Researcher: The target is a DUF1488 domain-containing protein from Bosea: MRLAMAFVFDAHTAPDLANWRQGVRFCMVDGTRRATCLIGTSTLRELGPDELESDKQCLAQFYLHCGVIASAAARLLGAGVSEGNSIVQVMLANLL

The starting binder is a nanobody: QVQLQESGGGLVQAGGSLRLSCTYSGQTFSNYLAGWFRQAPGKERETVATIFGSGGSTQYADAVKGRFTISRDNAKDTVYLEMNSLKPEDTAVYYCASKSLSDSDGNKWNWGQGTQVTVSS

Folding the sequences together gives this model.
Amino acid sequence: MRLAMAFVFDAHTAPDLANWRQGVRFCMVDGTRRATCLIGTSTLRELGPDELESDKQCLAQFYLHCGVIASAAARLLGAGVSEGNSIVQVMLANLL
Amino acid sequence: QVQLQESGGGLVQAGGSLRLSCTYSGQTFSNYLAGWFRQAPGKERETVATIFGSGGSTQYADAVKGRFTISRDNAKDTVYLEMNSLKPEDTAVYYCASKSLSDSDGNKWNWGQGTQVTVSS
């Protein structure tokens, strides 16, 4: 019997800004599968008191909260979100 | 409205420890994100640590990971920052702040008045 592999943040694939600064895209991996995830700029802004006015500020906010964001993404992926056909979006409610 | 009061700041030698407390009223932890922030003279305010009210999930700035611990005590409506292995670069005014996550009032945070932490070499 094989243990199921959980998705984890892929530190080897740098996160990047989605078009129109919609959010930060990042990759999750489970050994054999890869998933693309997105956390919106509006969600990142809710996690601190500062405006996110530059790409550097958005990425810094993502990295500050990377642990909780990755945990939420892993839970969403474990709930059966389809690979390869859609971007998994981490919403504010998923971080609660 | 929400009232926040910080305590526990002071002067400490490098390598020492302090515990900051933030007591608040007028909100429940289950609906709030709380945090500690700091600002040194001439620098922008920065996040030190945050804690989610309902799940207790915590986040830390890289500069303080392994040295600082944020926690909460719901019975006392209090959020703590335990600061260990303090360095001169930790010298700043420390503010506690909170935000209701169920409030649609945008990015509005409630702030304490701040407490000075000074770490001498």
């Amino acid at each position: 019997m094989r243990l199921a592999m959980a998705f984890v943040f892929d530190a080897h694939t740098a996160p990047d800004l989605a078009n129109w600064r919609q959010g930060v895209r990042f990759c999750m991996v489970d050994g054999t599968r890869r998933a693309t995830c997105l956390i919106g700029t509006s969600t990142l802004r809710e996690l601190g008191p500062d405006e996110l006015e530059s790409d550097k500020q958005c990425l810094a906010q993502f990295y500050l909260h990377c642990g909780v964001i990755a945990s939420a993404a892993a839970r969403l992926l474990g709930a059966g979100v389809s690979e390869g056909n859609s971007i998994v979006q981490v919403m504010l409610a998923n971080l609660l | 409205q929400v009232q926040l009061q910080e305590s526990g700041g002071g002067l400490v030698q490098a390598g020492g420890s302090l515990r900051l407390s933030c007591t608040y009223s007028g909100q429940t932890f289950s609906n709030y994100l709380a945090g500690w922030f700091r600002q040194a003279p001439g620098k922008e305010r920065e996040t030190v640590a945050t804690i989610f009210g309902s799940g207790g999930s915590t986040q830390y700035a890289d500069a303080v990971k392994g040295r600082f611990t944020i926690s909460r005590d719901n019975a006392k409506d209090t959020v703590y920052l335990e600061m260990n292995s303090l360095k001169p670069e930790d010298t700043a005014v420390y503010y506690c702040a909170s935000k209701s996550l169920s409030d649609s009032d945008g990015n509005k945070w409630n702030w304490g008045q701040g407490t000075q932490v000074t770490v001498s070499s």

How does it sit?

Modeller: The structures and binding effects are all computed, not measured. Numbering is sequential along each chain, not an antibody scheme.

The binder's F37, W109 and W111 gather around target P49, while N107 and W109 hydrogen-bond to the backbone of target G48. Binder K99 and R45 form salt bridges with target E46 and D50, respectively. Binder L33 and F52 cover target L47, with F52 also reaching L95. Binder T47, S57 and Q59 lie along the target helix bearing L64, H65 and V68, and binder L101 meets target L96.

Researcher: Would F52W with L101K give me a better binder?

Modeller: No, the prediction is an equivalent binder, so the baseline stays. In CDR2, W52 touches the same target leucines as phenylalanine. In CDR3, K101 gives up target L96, which binder Y32 picks up, perhaps compensating.

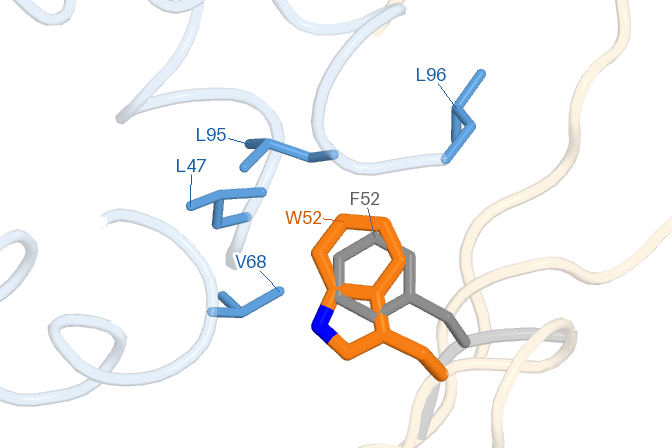
F52W near target L47, V68, L95 and L96, with the old side chain gray, the new one orange and target residues blue. These views use one predicted model apiece and draw its polar contacts as dashes; a bond that most other predictions lack is treated as absent in the text.

Researcher: Does F52W with K99R improve binding?

Modeller: Yes, predicted binding goes up, and this mutant becomes the baseline. The larger W52 ring now spans target H65 and V68 as well as L47 and L95. R99 keeps the salt bridge to target E46, and binder Y32 gains a hydrogen bond to that residue's backbone, plus contact with target L92 and L96. Broader coverage plausibly helps, though neither substitution is isolated.

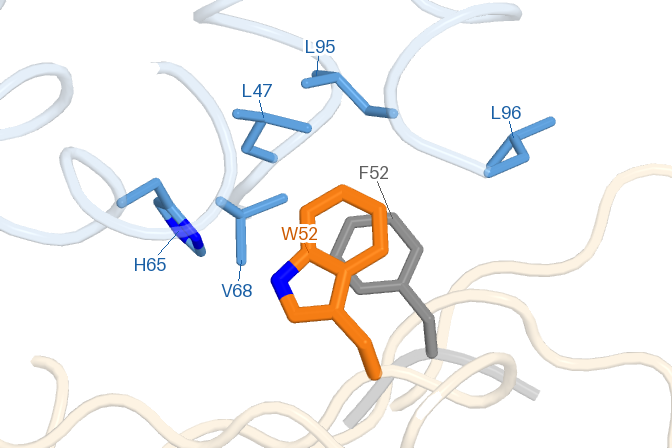
F52W near target L47, H65, V68 and L95.

Researcher: How does D103S with D105G compare with the baseline?

Modeller: It probably matches the baseline, which stays. Neither CDR3 position holds onto the target before or after, so removing these charges seems to matter little.

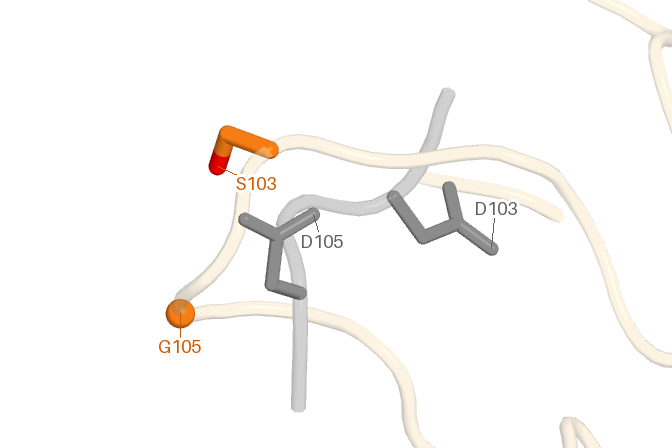
D103S and D105G, with the old binder laid onto the new pose.

Researcher: How would R99I with L101P change engagement?

Modeller: It weakens predicted engagement sharply, leaving no reliable pose. Isoleucine cannot form the salt bridge to target E46, and proline replaces the leucine that meets target L96. Either loss could contribute.

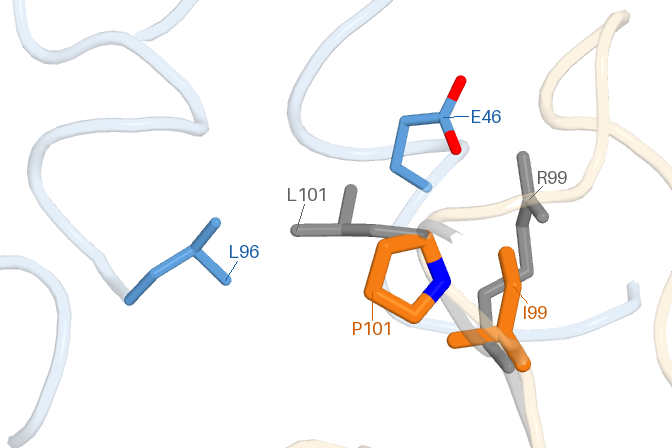
R99I and L101P laid onto the earlier pose, near target E46 and L96.

Researcher: Is binding better or worse with Y32R and R99W?

Modeller: Much worse, most likely, and the binder's placement becomes uncertain. Tryptophan removes the positive partner of target E46, while arginine puts a charge where CDR1's tyrosine lay against target L92 and L96.

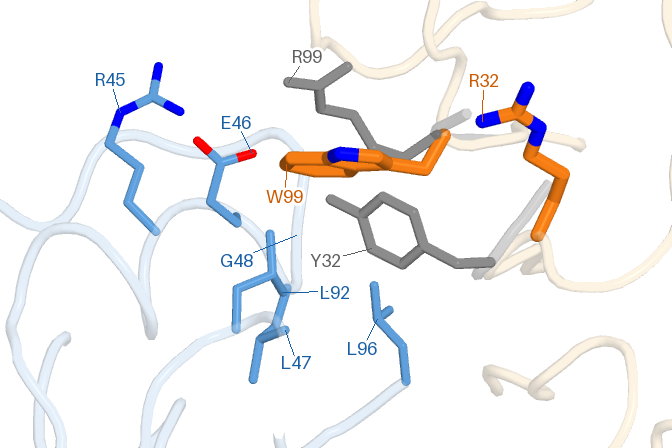
R99W and Y32R laid onto the earlier pose, near target E46, L92 and L96.

Researcher: Would W52F, R99K and D105G give me a better binder?

Modeller: No, a worse one is predicted. This is the starting design plus D105G, which makes no lasting contact. K99 still pairs with target E46, but F52 and binder L33 lose target H65, and binder Y32 loses target E46 and L92.

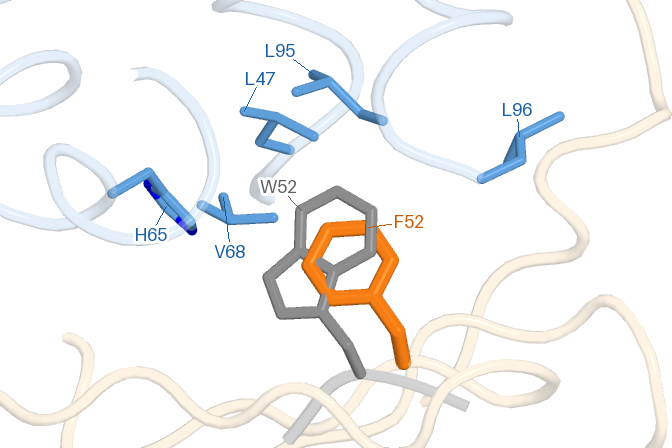
W52F near target L47, H65, V68 and L95.

Researcher: Does Y32F with L33F improve binding?

Modeller: No, it is expected to bind far worse, with no convincing pose. Y32F removes a hydroxyl that may supply the hydrogen bond to target E46. L33F could crowd target L47 and H65, where leucine fits.

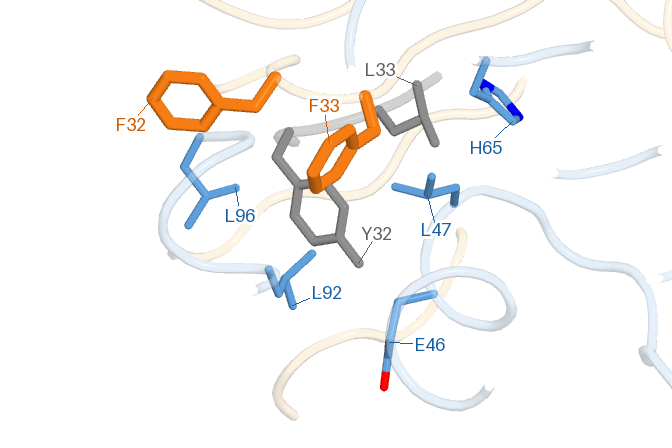
L33F and Y32F near target E46, L47, H65, L92 and L96.

Researcher: How do R99K, S100P and D105G compare with the baseline?

Modeller: This mutant probably outperforms it and becomes the new baseline. K99 lies against target E46, forming both a salt bridge and a backbone hydrogen bond. Binder G106 also hydrogen-bonds to E46, and binder D103 reaches target A93, although binder Y32 loses its contacts. P100 has no stable target contact, and G105 only grazes target E46 and L92. Proline's rigidity and glycine's freedom may together reshape CDR3 to fit.

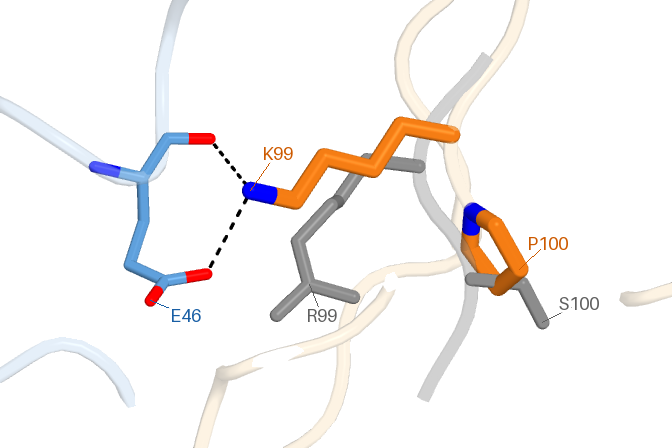
R99K and S100P near target E46.

Researcher: How would W52F, D103Y and S104T change engagement?

Modeller: They weaken it in the prediction. F52 keeps only target V68, losing L47, L95 and H65, to which the baseline's tryptophan donates a hydrogen bond. Phenylalanine has no ring NH to offer. Binder L33 also loses H65. Y103 adds target L96, apparently without compensating, and T104 skims target L92 as serine did.

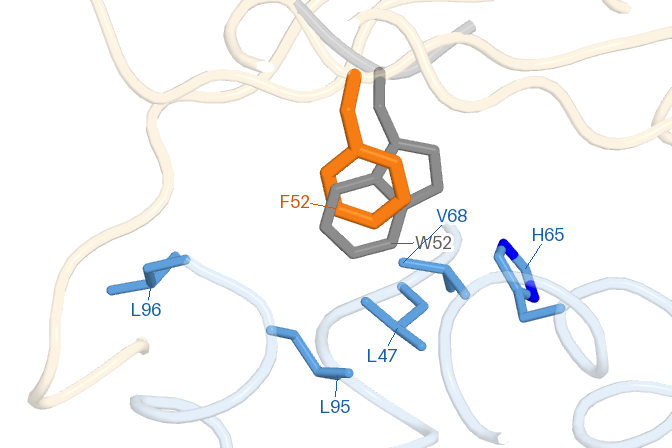
W52F near target L47, H65, V68 and L95.

Researcher: Is binding better or worse with S57Y and D103L?

Modeller: Worse, most likely. Serine only brushed target V68, whereas Y57 rests on G67 and V68. L103 keeps target A93 and adds L96. These added contacts don't explain the decline.

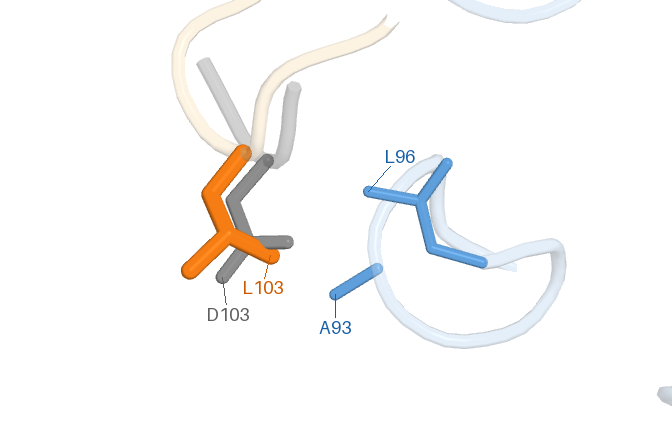
D103L near target A93 and L96.

Researcher: Would S57W, S102N and G105I give me a better binder?

Modeller: No, it is predicted to be worse. W57 extends over target G67, V68 and S71, I105 presses on target E46, and N102 remains peripheral. However, binder L33 loses target H65 and binder D103 loses target A93, suggesting the added bulk shifts the fit.

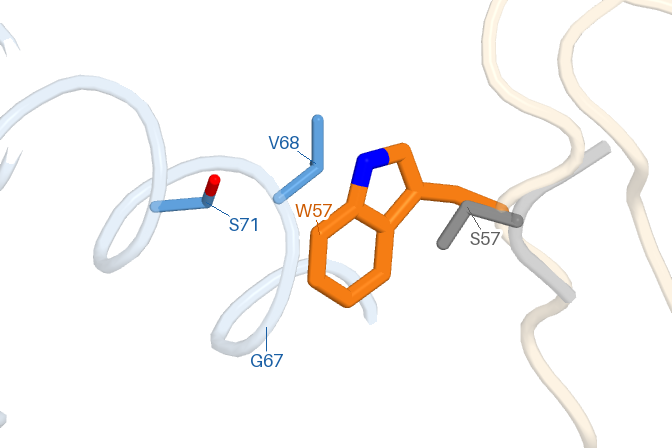
S57W near target G67, V68 and S71.

Researcher: Do N31I, S57L and S102A improve binding?

Modeller: No, predicted binding falls steeply, without a dependable pose. All three become more hydrophobic, but the original residues only graze target L96, V68 or L92, so the contacts offer little explanation.

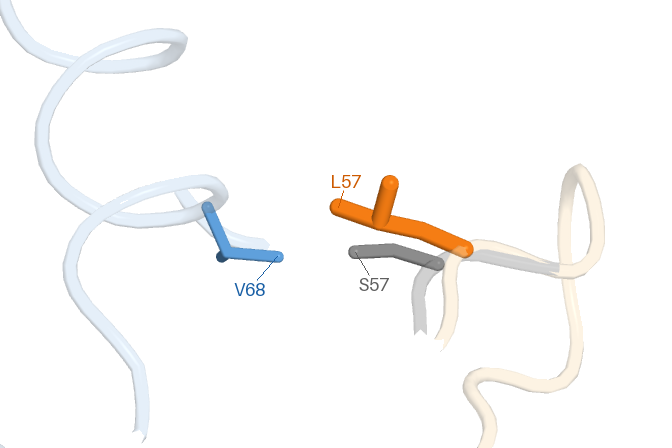
S57L near target V68.

Researcher: How do L101S, D103N and G105E compare with the baseline?

Modeller: They probably underperform it. All three positions lose touch with the target, giving up L96 and A93, and binder L33 and W52 both lose target H65. Binder N107 gains contact with target E46 and hydrogen bonds to the target backbone at R45 and G48, but these seem insufficient.

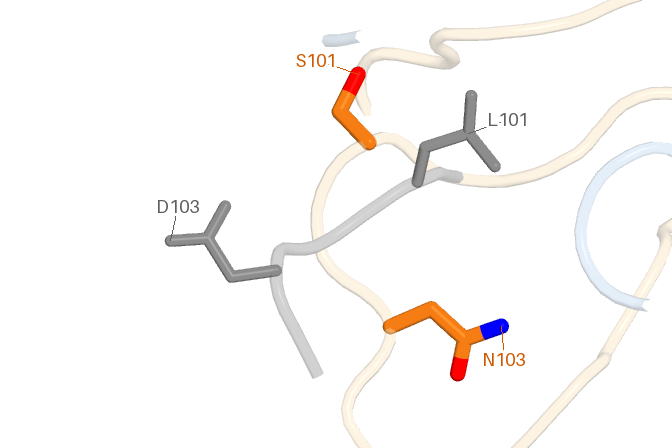
D103N and L101S, with the old binder laid onto the new pose.

Researcher: How would L33V, L101E and G106N change engagement?

Modeller: They weaken modelled engagement greatly, and no clear pose emerges. Valine has less reach toward target L47 and H65, glutamate is a poor partner for target L96, and asparagine may disturb the backbone shape that lets G106 bond to target E46.

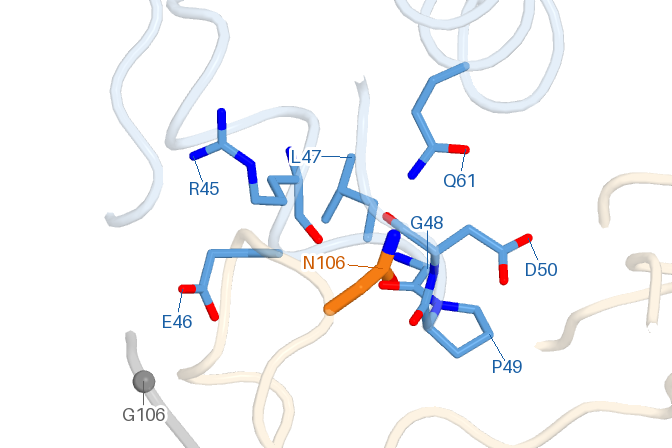
G106N laid onto the earlier pose, near target E46, L47 and G48.

Researcher: Is binding better or worse with Q59F, K99H and W109V?

Modeller: Far worse, most likely, with the pose unresolved. Histidine is shorter than lysine and mostly uncharged, a poor match for target E46. Valine lacks the ring that covers target G48 and P49, and F59 replaces a polar residue beside target L64 and H65. Their separate effects are unknown.

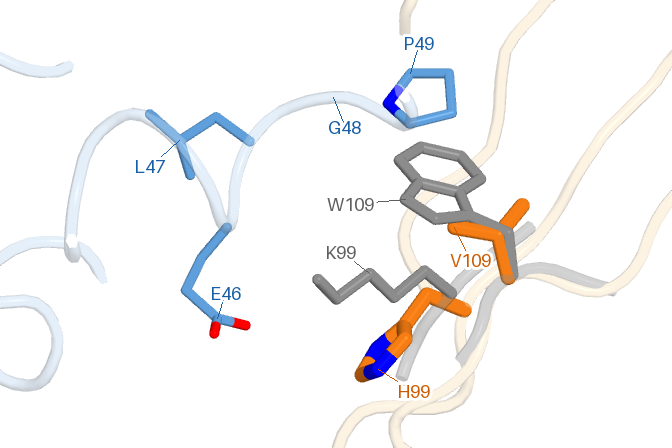
W109V and K99H laid onto the earlier pose, near target E46, G48 and P49.

Researcher: Would Q59H with D103Y give me a better binder?

Modeller: No, expect a worse one. H59 keeps target L64 and H65 and adds V68, while Y103 keeps target A93 and adds L96. The contacts leave this decline unexplained.

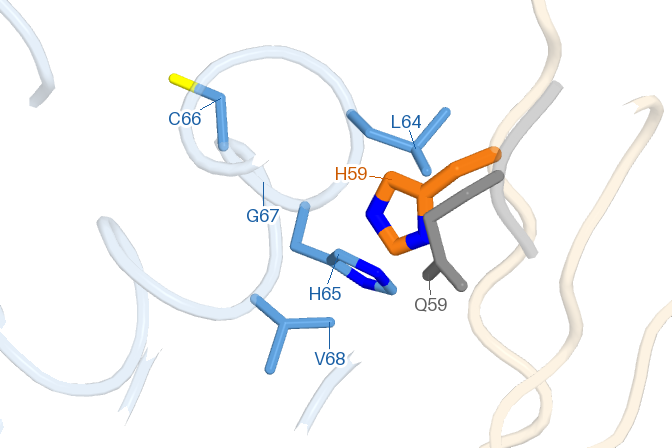
Q59H near target L64, H65 and V68.

Researcher: Do L33V, S102D and G105H improve binding?

Modeller: No, computed binding is much worse, and the pose is uncertain. Valine may underfill the space by target L47 and H65. D102 brings charge near target L92 and L96, and H105 could crowd target E46.

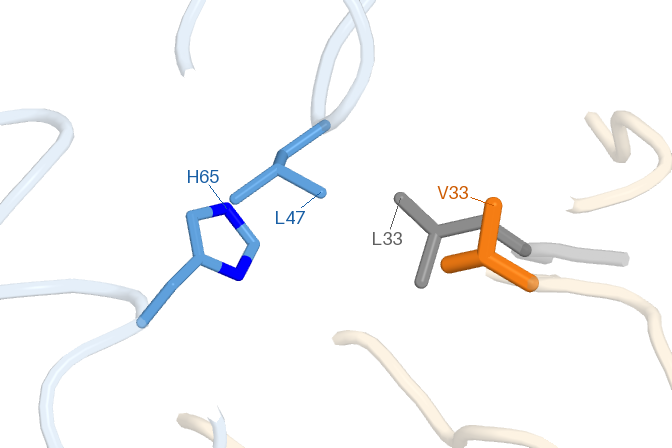
L33V near target L47 and H65.

Researcher: How do L33Y, S57P and G106E compare with the baseline?

Modeller: They probably fall far below it, with no trustworthy pose. Tyrosine may be too large beside target L47 and H65, proline constrains CDR2 near target V68, and E106 could repel target E46.

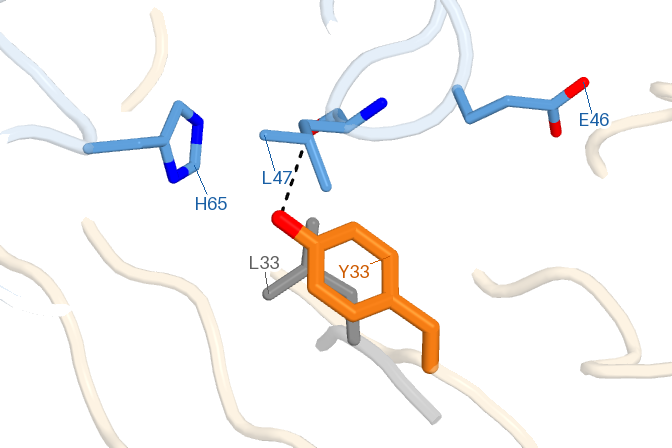
L33Y laid onto the earlier pose, near target E46, L47 and H65.

Researcher: How would L33M with S57P change engagement?

Modeller: It weakens predicted engagement. M33 retains target L47 and H65, and P57 sits more firmly on target V68. Yet binder W52 loses its hydrogen bond to H65, and binder K99 lies less snugly against target E46, suggesting a subtle displacement.

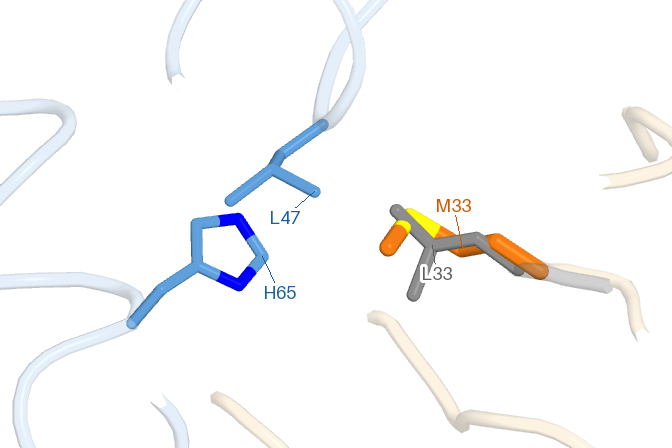
L33M near target L47 and H65.

Researcher: Which design is best overall?

Modeller: The one carrying F52W, S100P and D105G, with position 99 back to lysine. It is predicted to bind far better than the start, though confidence in its interface is moderate: QVQLQESGGGLVQAGGSLRLSCTYSGQTFSNYLAGWFRQAPGKERETVATIWGSGGSTQYADAVKGRFTISRDNAKDTVYLEMNSLKPEDTAVYYCASKPLSDSGGNKWNWGQGTQVTVSS

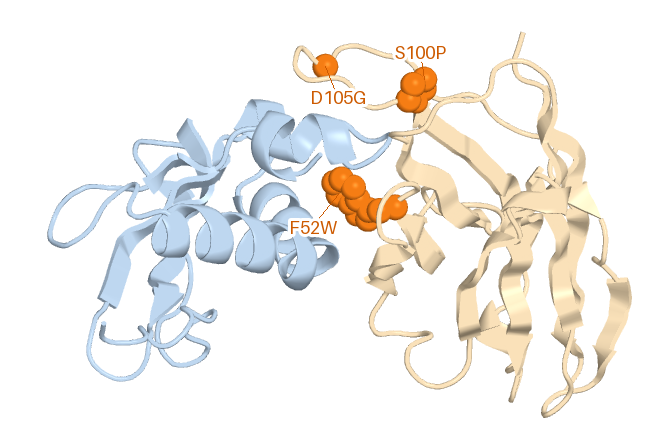
The final complex, with the target pale blue, the binder pale orange and side chains that differ from the start as orange spheres.

Researcher: What does this target want from a binder?

Modeller: The predictions favor a positive side chain at binder position 99 for target E46, and tryptophan at 52 to cover target L47, H65, V68 and L95 while hydrogen-bonding to H65. They favor keeping leucine at 33 and 101 against the target's leucines, and CDR3 with P100, G105 and G106. The best design also keeps aromatic F37, W109 and W111 around target P49, R45 paired with target D50, Q59 on the target helix and D103 by target A93.

They disfavor losing the charge at 99, resizing 33, replacing G106 or adding bulk at 57, 59, 103 and 105, although those substitutions all come in combinations. Extra contact at the rim repeatedly fails to improve predicted binding.